# Shaping a minibinder for a DUF721 domain-containing protein

The binder covers a largely helical surface of its target, a DUF721 domain-containing protein. Leucines and isoleucines form nonpolar patches there, among charged side chains and short loops.

Target sequence: MENMRDLLRHNLRQSLRALSPADRLASAWPIACGRVLAERGEIVGLEEGTLTVQVADQTWLQQFNATRSILQHDLQKIAGVPITAIHFERKR

The starting design is a 63-residue minibinder that meets this surface with two helices.

Starting sequence: SNFDSEEEREYRLRMLDRLDDVIDDQMDKVDRYFKQGNEKKLERAVQILKFLMEIYDIIEAQL

Predicted structure:
Amino acid sequence: MENMRDLLRHNLRQSLRALSPADRLASAWPIACGRVLAERGEIVGLEEGTLTVQVADQTWLQQFNATRSILQHDLQKIAGVPITAIHFERKR
Amino acid sequence: SNFDSEEEREYRLRMLDRLDDVIDDQMDKVDRYFKQGNEKKLERAVQILKFLMEIYDIIEAQL
Repeated sequence: MENMRDLLRHNLRQSLRALSPADRLASAWPIACGRVLAERGEIVGLEEGTLTVQVADQTWLQQFNATRSILQHDLQKIAGVPITAIHFERKR
Repeated sequence: SNFDSEEEREYRLRMLDRLDDVIDDQMDKVDRYFKQGNEKKLERAVQILKFLMEIYDIIEAQL
């Protein structure tokens, strides 16, 4: 058998609509923000276009806020899910 | 947007690099669940991989 990865890539490109919006957003998260930021935040919900992200550390909260518009744009494009706002809050 | 064309291309290349890493990690999960016989986790892991590969193709087409 050729490479299992090659076979999976070929077959997988033909069926795209199985994932819920929440799963698409969770998969898009490390792509949009990179590994370092992705490990510091967690998507906890999406309601009426508002994405809520919990951040474990006050120091990282400022960095997430500084990149908010880029993250919103990238997550919407990658996940194919309408996002009109991101709310960052500290996890307690 | 606020990016010029060189910055947009560099940005897309960075995202493709991140996506390569995420896809490789996901392929490892698919292989593990297949070997374990965990059908439910395997099915979900394959669906996530399908999504990631489509995103790769979309971004690559924009280069």

All structures and binding outcomes here are computer predictions, not measurements. Each mutant is made from and compared with the working design, the best one so far.

## L19Y/F51N

Problem: In helix 1, binder L19 rests on target I31. In helix 2, binder F51 sits among target L19, R24, S27 and A79. What does L19Y/F51N do?

Solution: Computed binding drops sharply, and the mutant is discarded. No reliable bound structure emerges. Small, polar asparagine probably cannot fill the ring's place, though the tyrosine may also contribute.

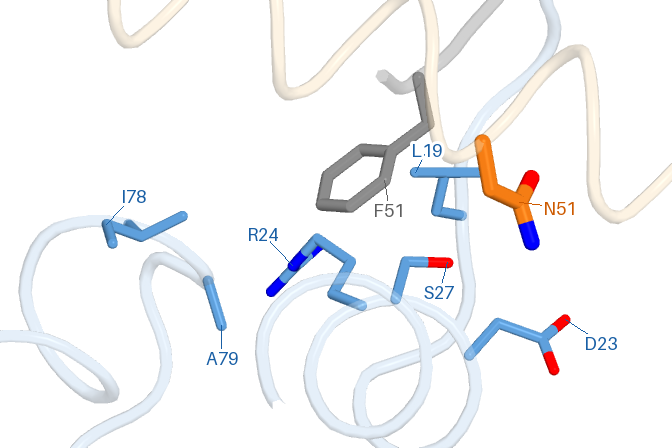
F51N near target L19, R24 and S27, with the old side chain gray, the new one orange and target residues blue. The close-ups each come from a single predicted structure, whose polar contacts are dashed; only those that persist from model to model count as bonds in the text.

## M15W/V22W

Problem: Binder M15 touches target I31 and I78, and binder V22 touches target P30. How do two tryptophans fare on helix 1?

Solution: The mutant is predicted to bind more weakly and is set aside. Its placement is uncertain, but one or both rings may be too bulky.

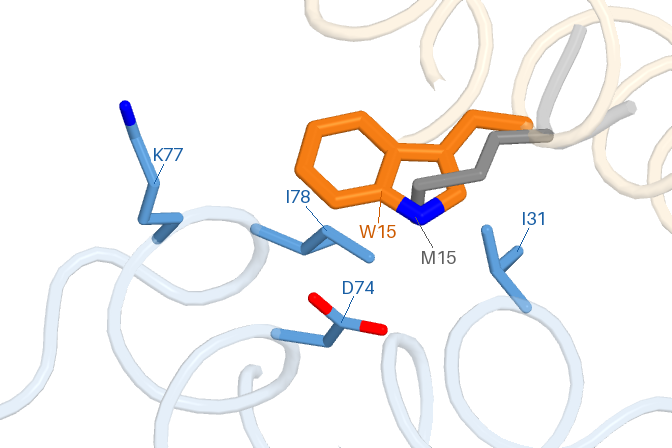
M15W beside target I31, D74, K77 and I78.

## F51D/I55F

Problem: Binder F51 lies against target L19, R24, S27 and A79, while binder I55, one turn along, meets target I78. What follows from F51D/I55F?

Solution: This is a far poorer predicted binder, so neither change stays. Its contacts cannot be assigned, although burying a charged aspartate where a ring sat is likely costly.

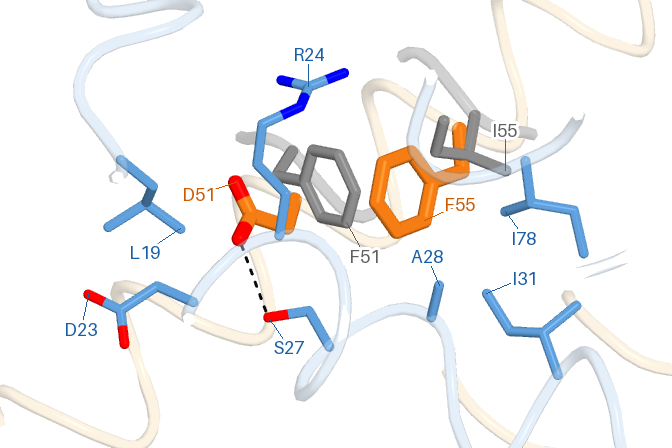
F51D/I55F with target L19, R24, S27 and I78.

## R18F/D57E

Problem: Binder R18, in helix 1, hydrogen-bonds to the backbone of target I31 and A32. Binder D57, in helix 2, grazes target R13. Is R18F/D57E expected to help or hurt?

Solution: It is expected to hurt and is dropped. There is no dependable pose, but phenylalanine cannot donate arginine's hydrogen bonds, a plausible cause.

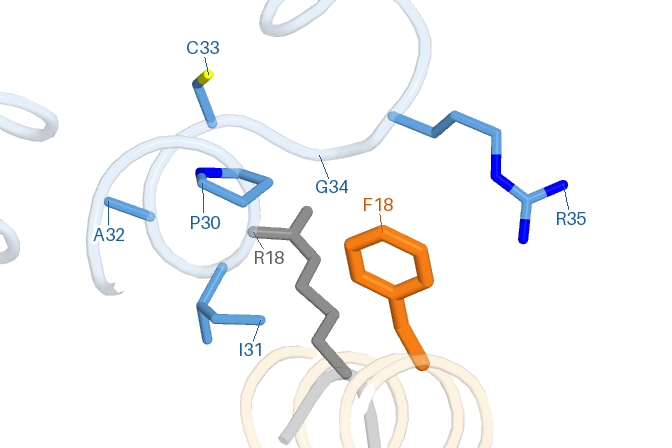
R18F beside target I31, A32 and G34.

## V22L/M53L

Problem: Binder V22 contacts target P30, and binder M53, in helix 2, contacts target R9 and L12. What happens with leucine at both positions?

Solution: Computed binding goes up, and this becomes the working design. Binder L22 reaches target I31 as well as P30, and binder L53 lies against target R5, L8 and R9. Elsewhere, binder M15 gains target D74, while binder D20 and I23 engage target R5, the former through a salt bridge. Leucine's longer reach than valine may improve the fit, though either change could be responsible.

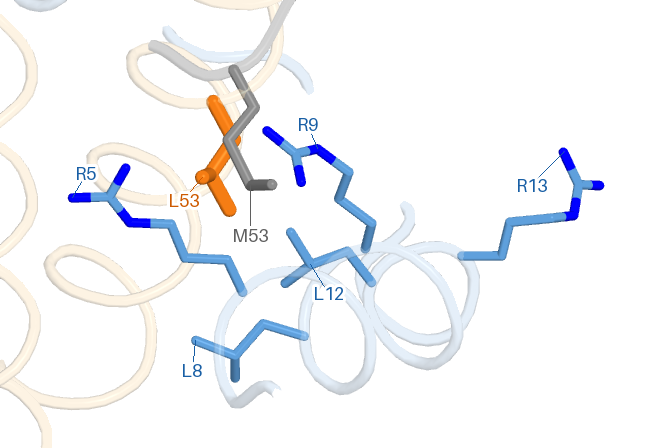
M53L among target R5, L8, R9 and L12.

## R18K/D20W

Problem: Binder R18 bonds to the target backbone at I31 and A32, and binder D20 pairs with target R5. How does R18K/D20W compare?

Solution: It is predicted to bind much more weakly and is not kept. The complex cannot be modelled with confidence. Lysine keeps the charge but may not reproduce arginine's spread of hydrogen bonds, and tryptophan cannot form a salt bridge.

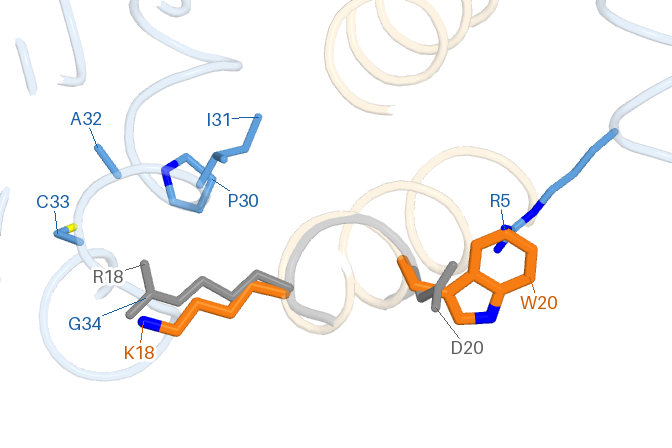
R18K/D20W laid onto the working design's pose, near target R5, I31 and A32.

## R18I/D57N

Problem: Binder R18 holds the backbone of target I31 and A32, and binder D57 now forms a salt bridge with target R9. What if they become isoleucine and asparagine?

Solution: Computed binding goes down, so the working design stands. Binder I18 touches target P30 without the backbone bonds, and binder N57 only brushes target R9 and L12. Binder Y11 and M15 lose packing against target D74, as does binder F51 against target I78. Either lost polar anchor could be loosening the interface.

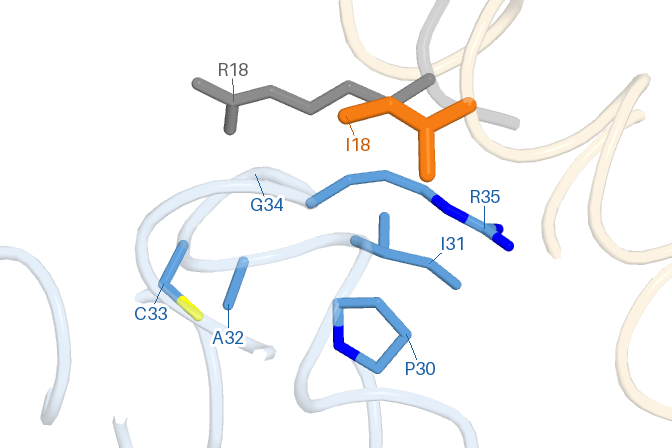
R18I near target P30, I31 and A32.

## L19F/D21E

Problem: On helix 1, binder L19 leans on target I31, and binder D21 skims target R35. What does enlarging both with L19F/D21E do?

Solution: The pair is expected to hurt badly and is discarded. No trustworthy pose shows why. Since glutamate keeps the charge at a marginal contact, crowding by the new ring seems the likelier cause.

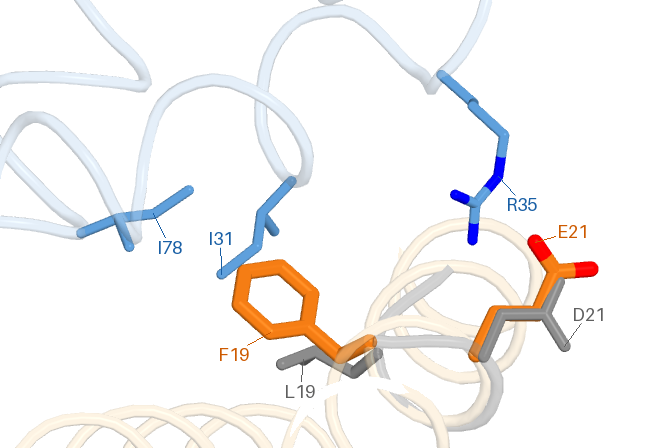
L19F/D21E overlaid on the working design's pose, with target I31, R35 and I78.

## R44S/V46S

Problem: On helix 2, binder R44 makes a salt bridge with target D23, and binder V46 lightly touches target L12. How do two serines fare?

Solution: Computed binding falls steeply, and both are left behind. The binding geometry is unresolved. Serine may offer too little surface to replace either a charged or a nonpolar contact.

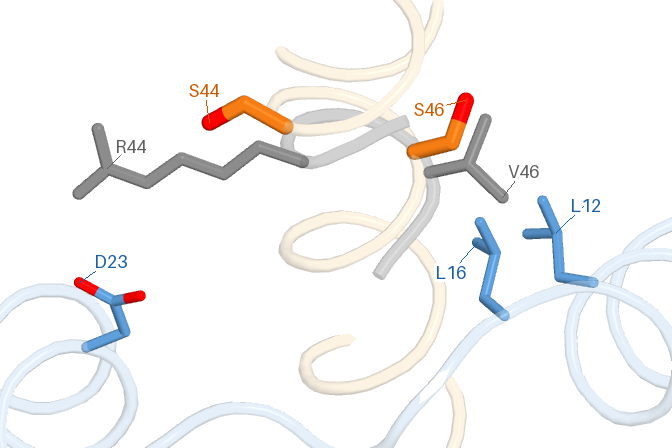
R44S/V46S with target L12, L16 and D23.

## I48G/L52V

Problem: Binder I48 rests against target L19, and binder L52 just reaches target S27 and I31. What comes of shortening both with I48G/L52V?

Solution: The result is a much poorer predicted binder and is dropped. It has no settled placement. Glycine removes a packing side chain and may destabilize helix 2, while valine shortens an already marginal reach.

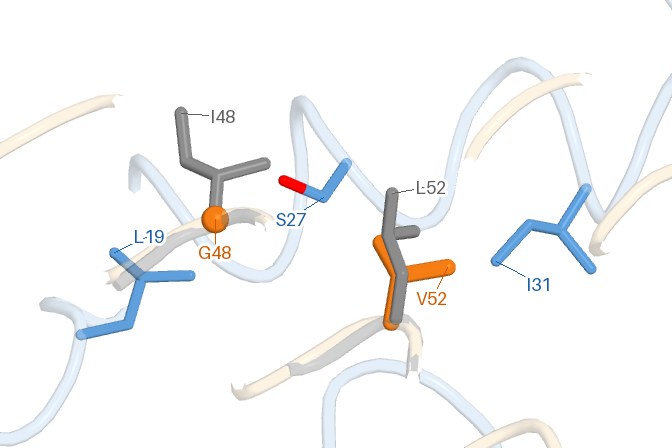
I48G/L52V placed on the working design's pose, beside target L19, S27 and I31.

## Q47D/F51S

Problem: Binder Q47 grazes target S15, A18 and L19, while binder F51 nestles among target L19, R24, S27 and I78. What does Q47D/F51S do?

Solution: Predicted binding is far weaker, and the working design is unchanged. The new contacts are uncertain, but loss of the ring is again a likely factor.

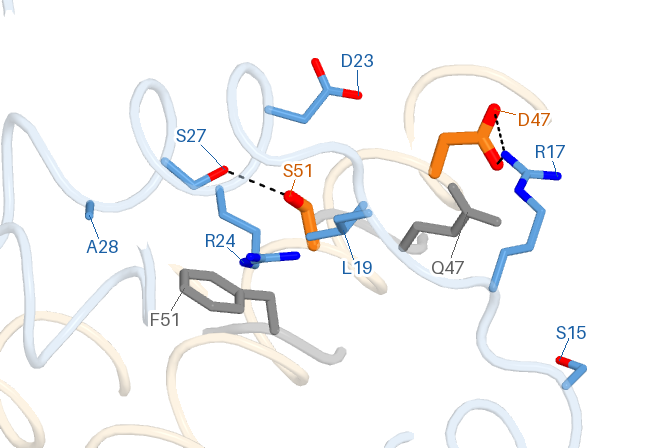
Q47D/F51S near target S15, L19, R24 and S27.

## D20E/D24L

Problem: Binder D20 and D24, a turn apart on helix 1, both form salt bridges with target R5. What is the effect of D20E/D24L?

Solution: Computed binding goes down a long way, so both aspartates stay. No convincing complex emerges. Leucine removes one charge, and the longer glutamate may misplace the other.

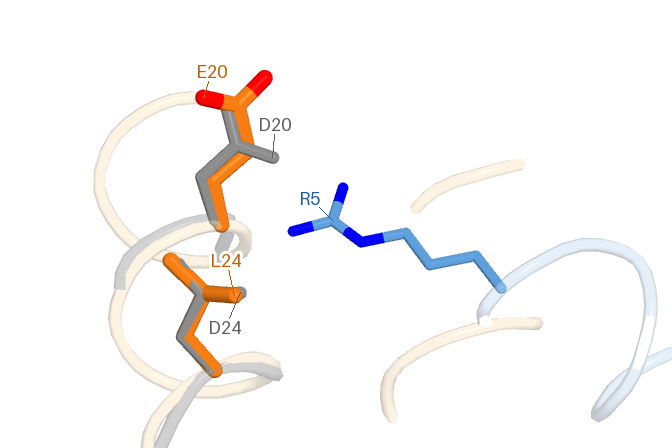
D20E/D24L superimposed on the working design's pose, beside target R5.

## R44F/L52Y

Problem: Binder R44 pairs with target D23, and binder L52 skims target S27 and I31. How do the two aromatic rings of R44F/L52Y fare?

Solution: The mutant is predicted to bind more tightly and becomes the working design. Binder F44 lies against target L19 and D23. Binder Y52 packs against target S27 and I31 and hydrogen-bonds to the S27 backbone. Added packing apparently can make up for the lost salt bridge, though the two changes cannot be credited separately.

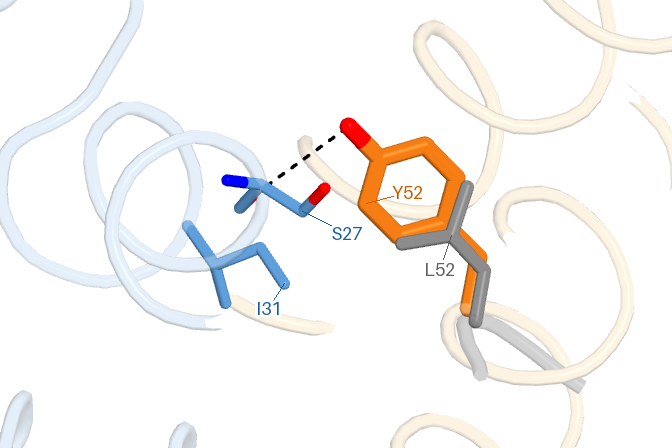
L52Y beside target S27 and I31.

## D25E/E54D

Problem: Binder D25, in helix 1, forms a salt bridge with target R35. Binder E54, in helix 2, has no lasting target contact. What happens when the acids are swapped?

Solution: Computed binding is about the same, and the swap is not adopted. Binder E25 keeps the bridge, and binder M27 gains a contact with target L8. Charge probably matters more than length here.

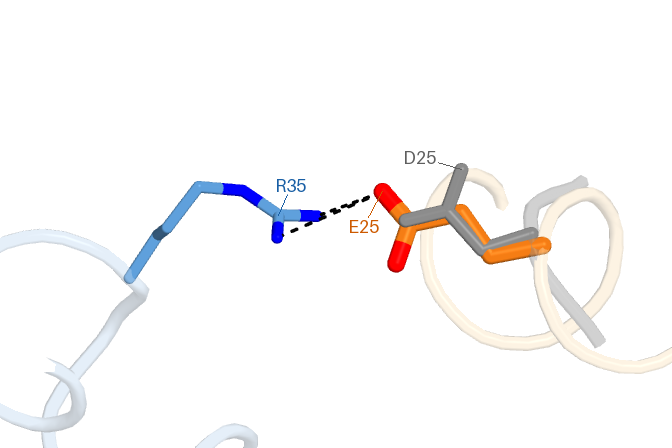
D25E beside target R35.

## R18L/F51Y

Problem: Binder R18 bonds to the backbone of target I31 and A32, and binder F51 contacts target L19, R24, S27 and I78. What does R18L/F51Y bring?

Solution: It is expected to hurt greatly and is discarded. Without a reliable structure, two causes remain plausible: leucine loses the backbone bonds, and tyrosine's hydroxyl may not fit the ring's site.

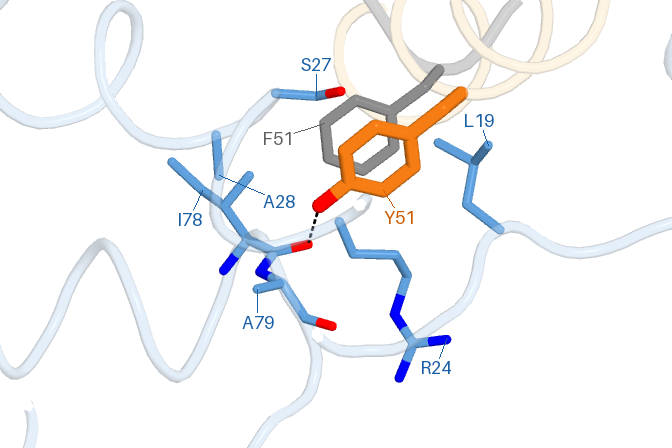
F51Y among target L19, R24, S27 and I78.

## E43M/Y56A

Problem: On helix 2, binder E43 brushes target L16, and binder Y56 brushes target R5. How does E43M/Y56A compare?

Solution: It is a poorer predicted binder and is not kept. Binder M43 still only grazes target L16, and binder A56 has no stable target contact. Binder M27, L49 and D57 gain contacts with target L8, L12 and R13, respectively, so the contacts do not readily explain the decline.

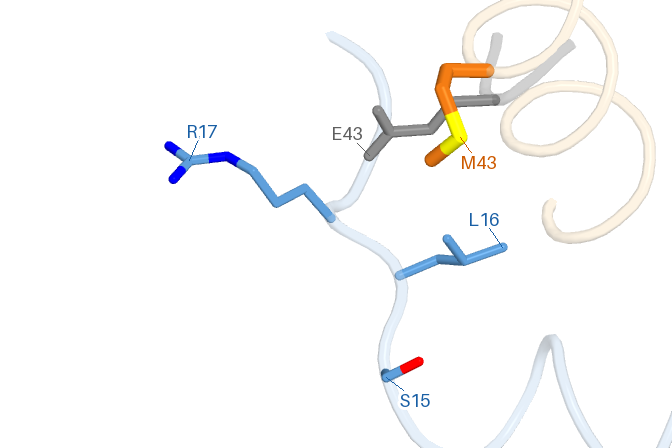
E43M near target S15, L16 and R17.

## E43Y/Q47I

Problem: Binder E43 lightly touches target L16, and binder Q47 now rests on target L19. What follows from E43Y/Q47I?

Solution: Computed binding drops heavily, and the mutant is set aside. Binder I47 meets target A18 and L19, but binder Y43 finds no steady partner. Despite some new contacts elsewhere, binder F44 loses target L19 and D23, which suggests a disturbed fit along this target loop.

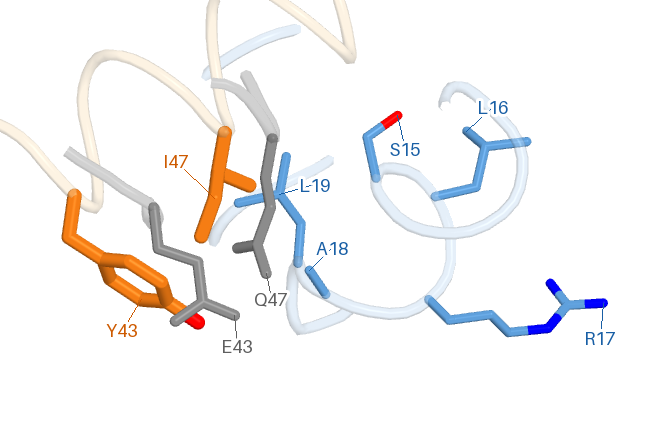
E43Y/Q47I with target L16, R17, A18 and L19.

## Y11H/K50N

Problem: Binder Y11, in helix 1, packs against and hydrogen-bonds to target D74. Binder K50, in helix 2, skims target L16. What does Y11H/K50N do?

Solution: Computed binding goes up, and both changes are carried forward. Binder H11 keeps the hydrogen bond, and binder N50 still skims target L16. Binder M15 trades target D74 for I31, and binder Q62 gains a hydrogen bond to target K77. Meanwhile, binder L49 loses target L8, and binder Y52 loses its backbone bond. The smaller side chains may let the helices settle differently, but these mixed shifts give no clear cause.

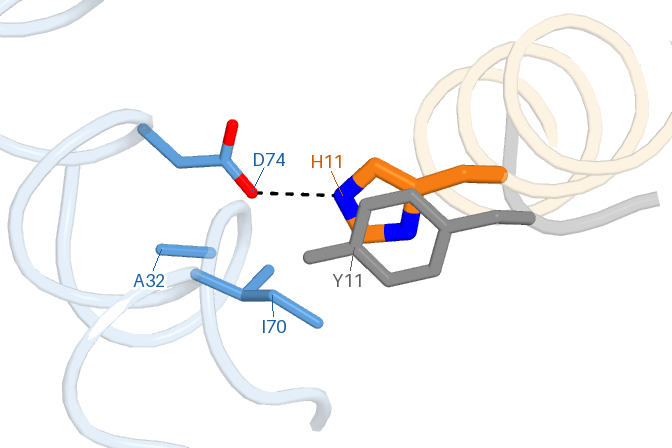
Y11H near target A32, I70 and D74.

## What this target wants

The best design carries Y11H/V22L/R44F/K50N/L52Y/M53L. It is predicted to bind far more tightly than the start, with a confidently modelled interface.

Final sequence: SNFDSEEEREHRLRMLDRLDDLIDDQMDKVDRYFKQGNEKKLEFAVQILNFYLEIYDIIEAQL

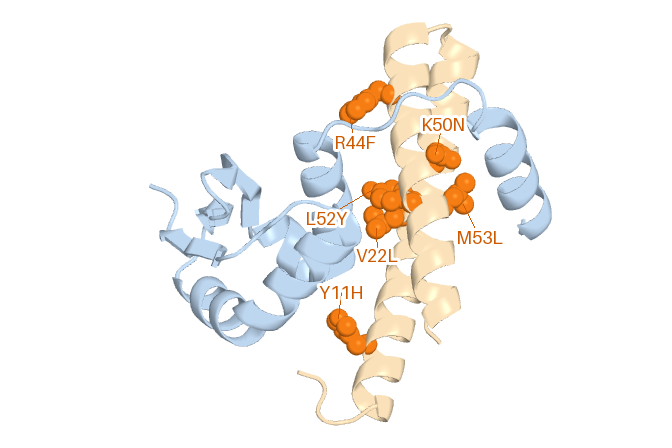
The final complex, with the target pale blue, the binder pale orange and side chains that differ from the start as orange spheres.

Because the changes come in pairs, single-position preferences are inferences. The predictions favor a nonpolar core, with binder M15, L19 and L22 around target I31, binder I48 on target L19, and binder I55 on target I78. Aromatic binder F44, F51 and Y52 cover the surface around target L19 and S27.

Around that core, they favor polar anchors: binder R18 on the backbone of target I31 and A32, a hydrogen-bonding side chain at binder position 11 for target D74, and an acid at binder position 25 for target R35. Binder E43 and Q47 end up bonded to target R17, and binder Q62 to target K77.

Every mutant that replaces binder R18 or F51 is a poorer predicted binder, even with a similar residue. The predictions also argue against large rings at binder positions 15, 19 and 22, against cutting helix 2 contacts down to serine or glycine, and against altering the binder's D20 and D24 pair.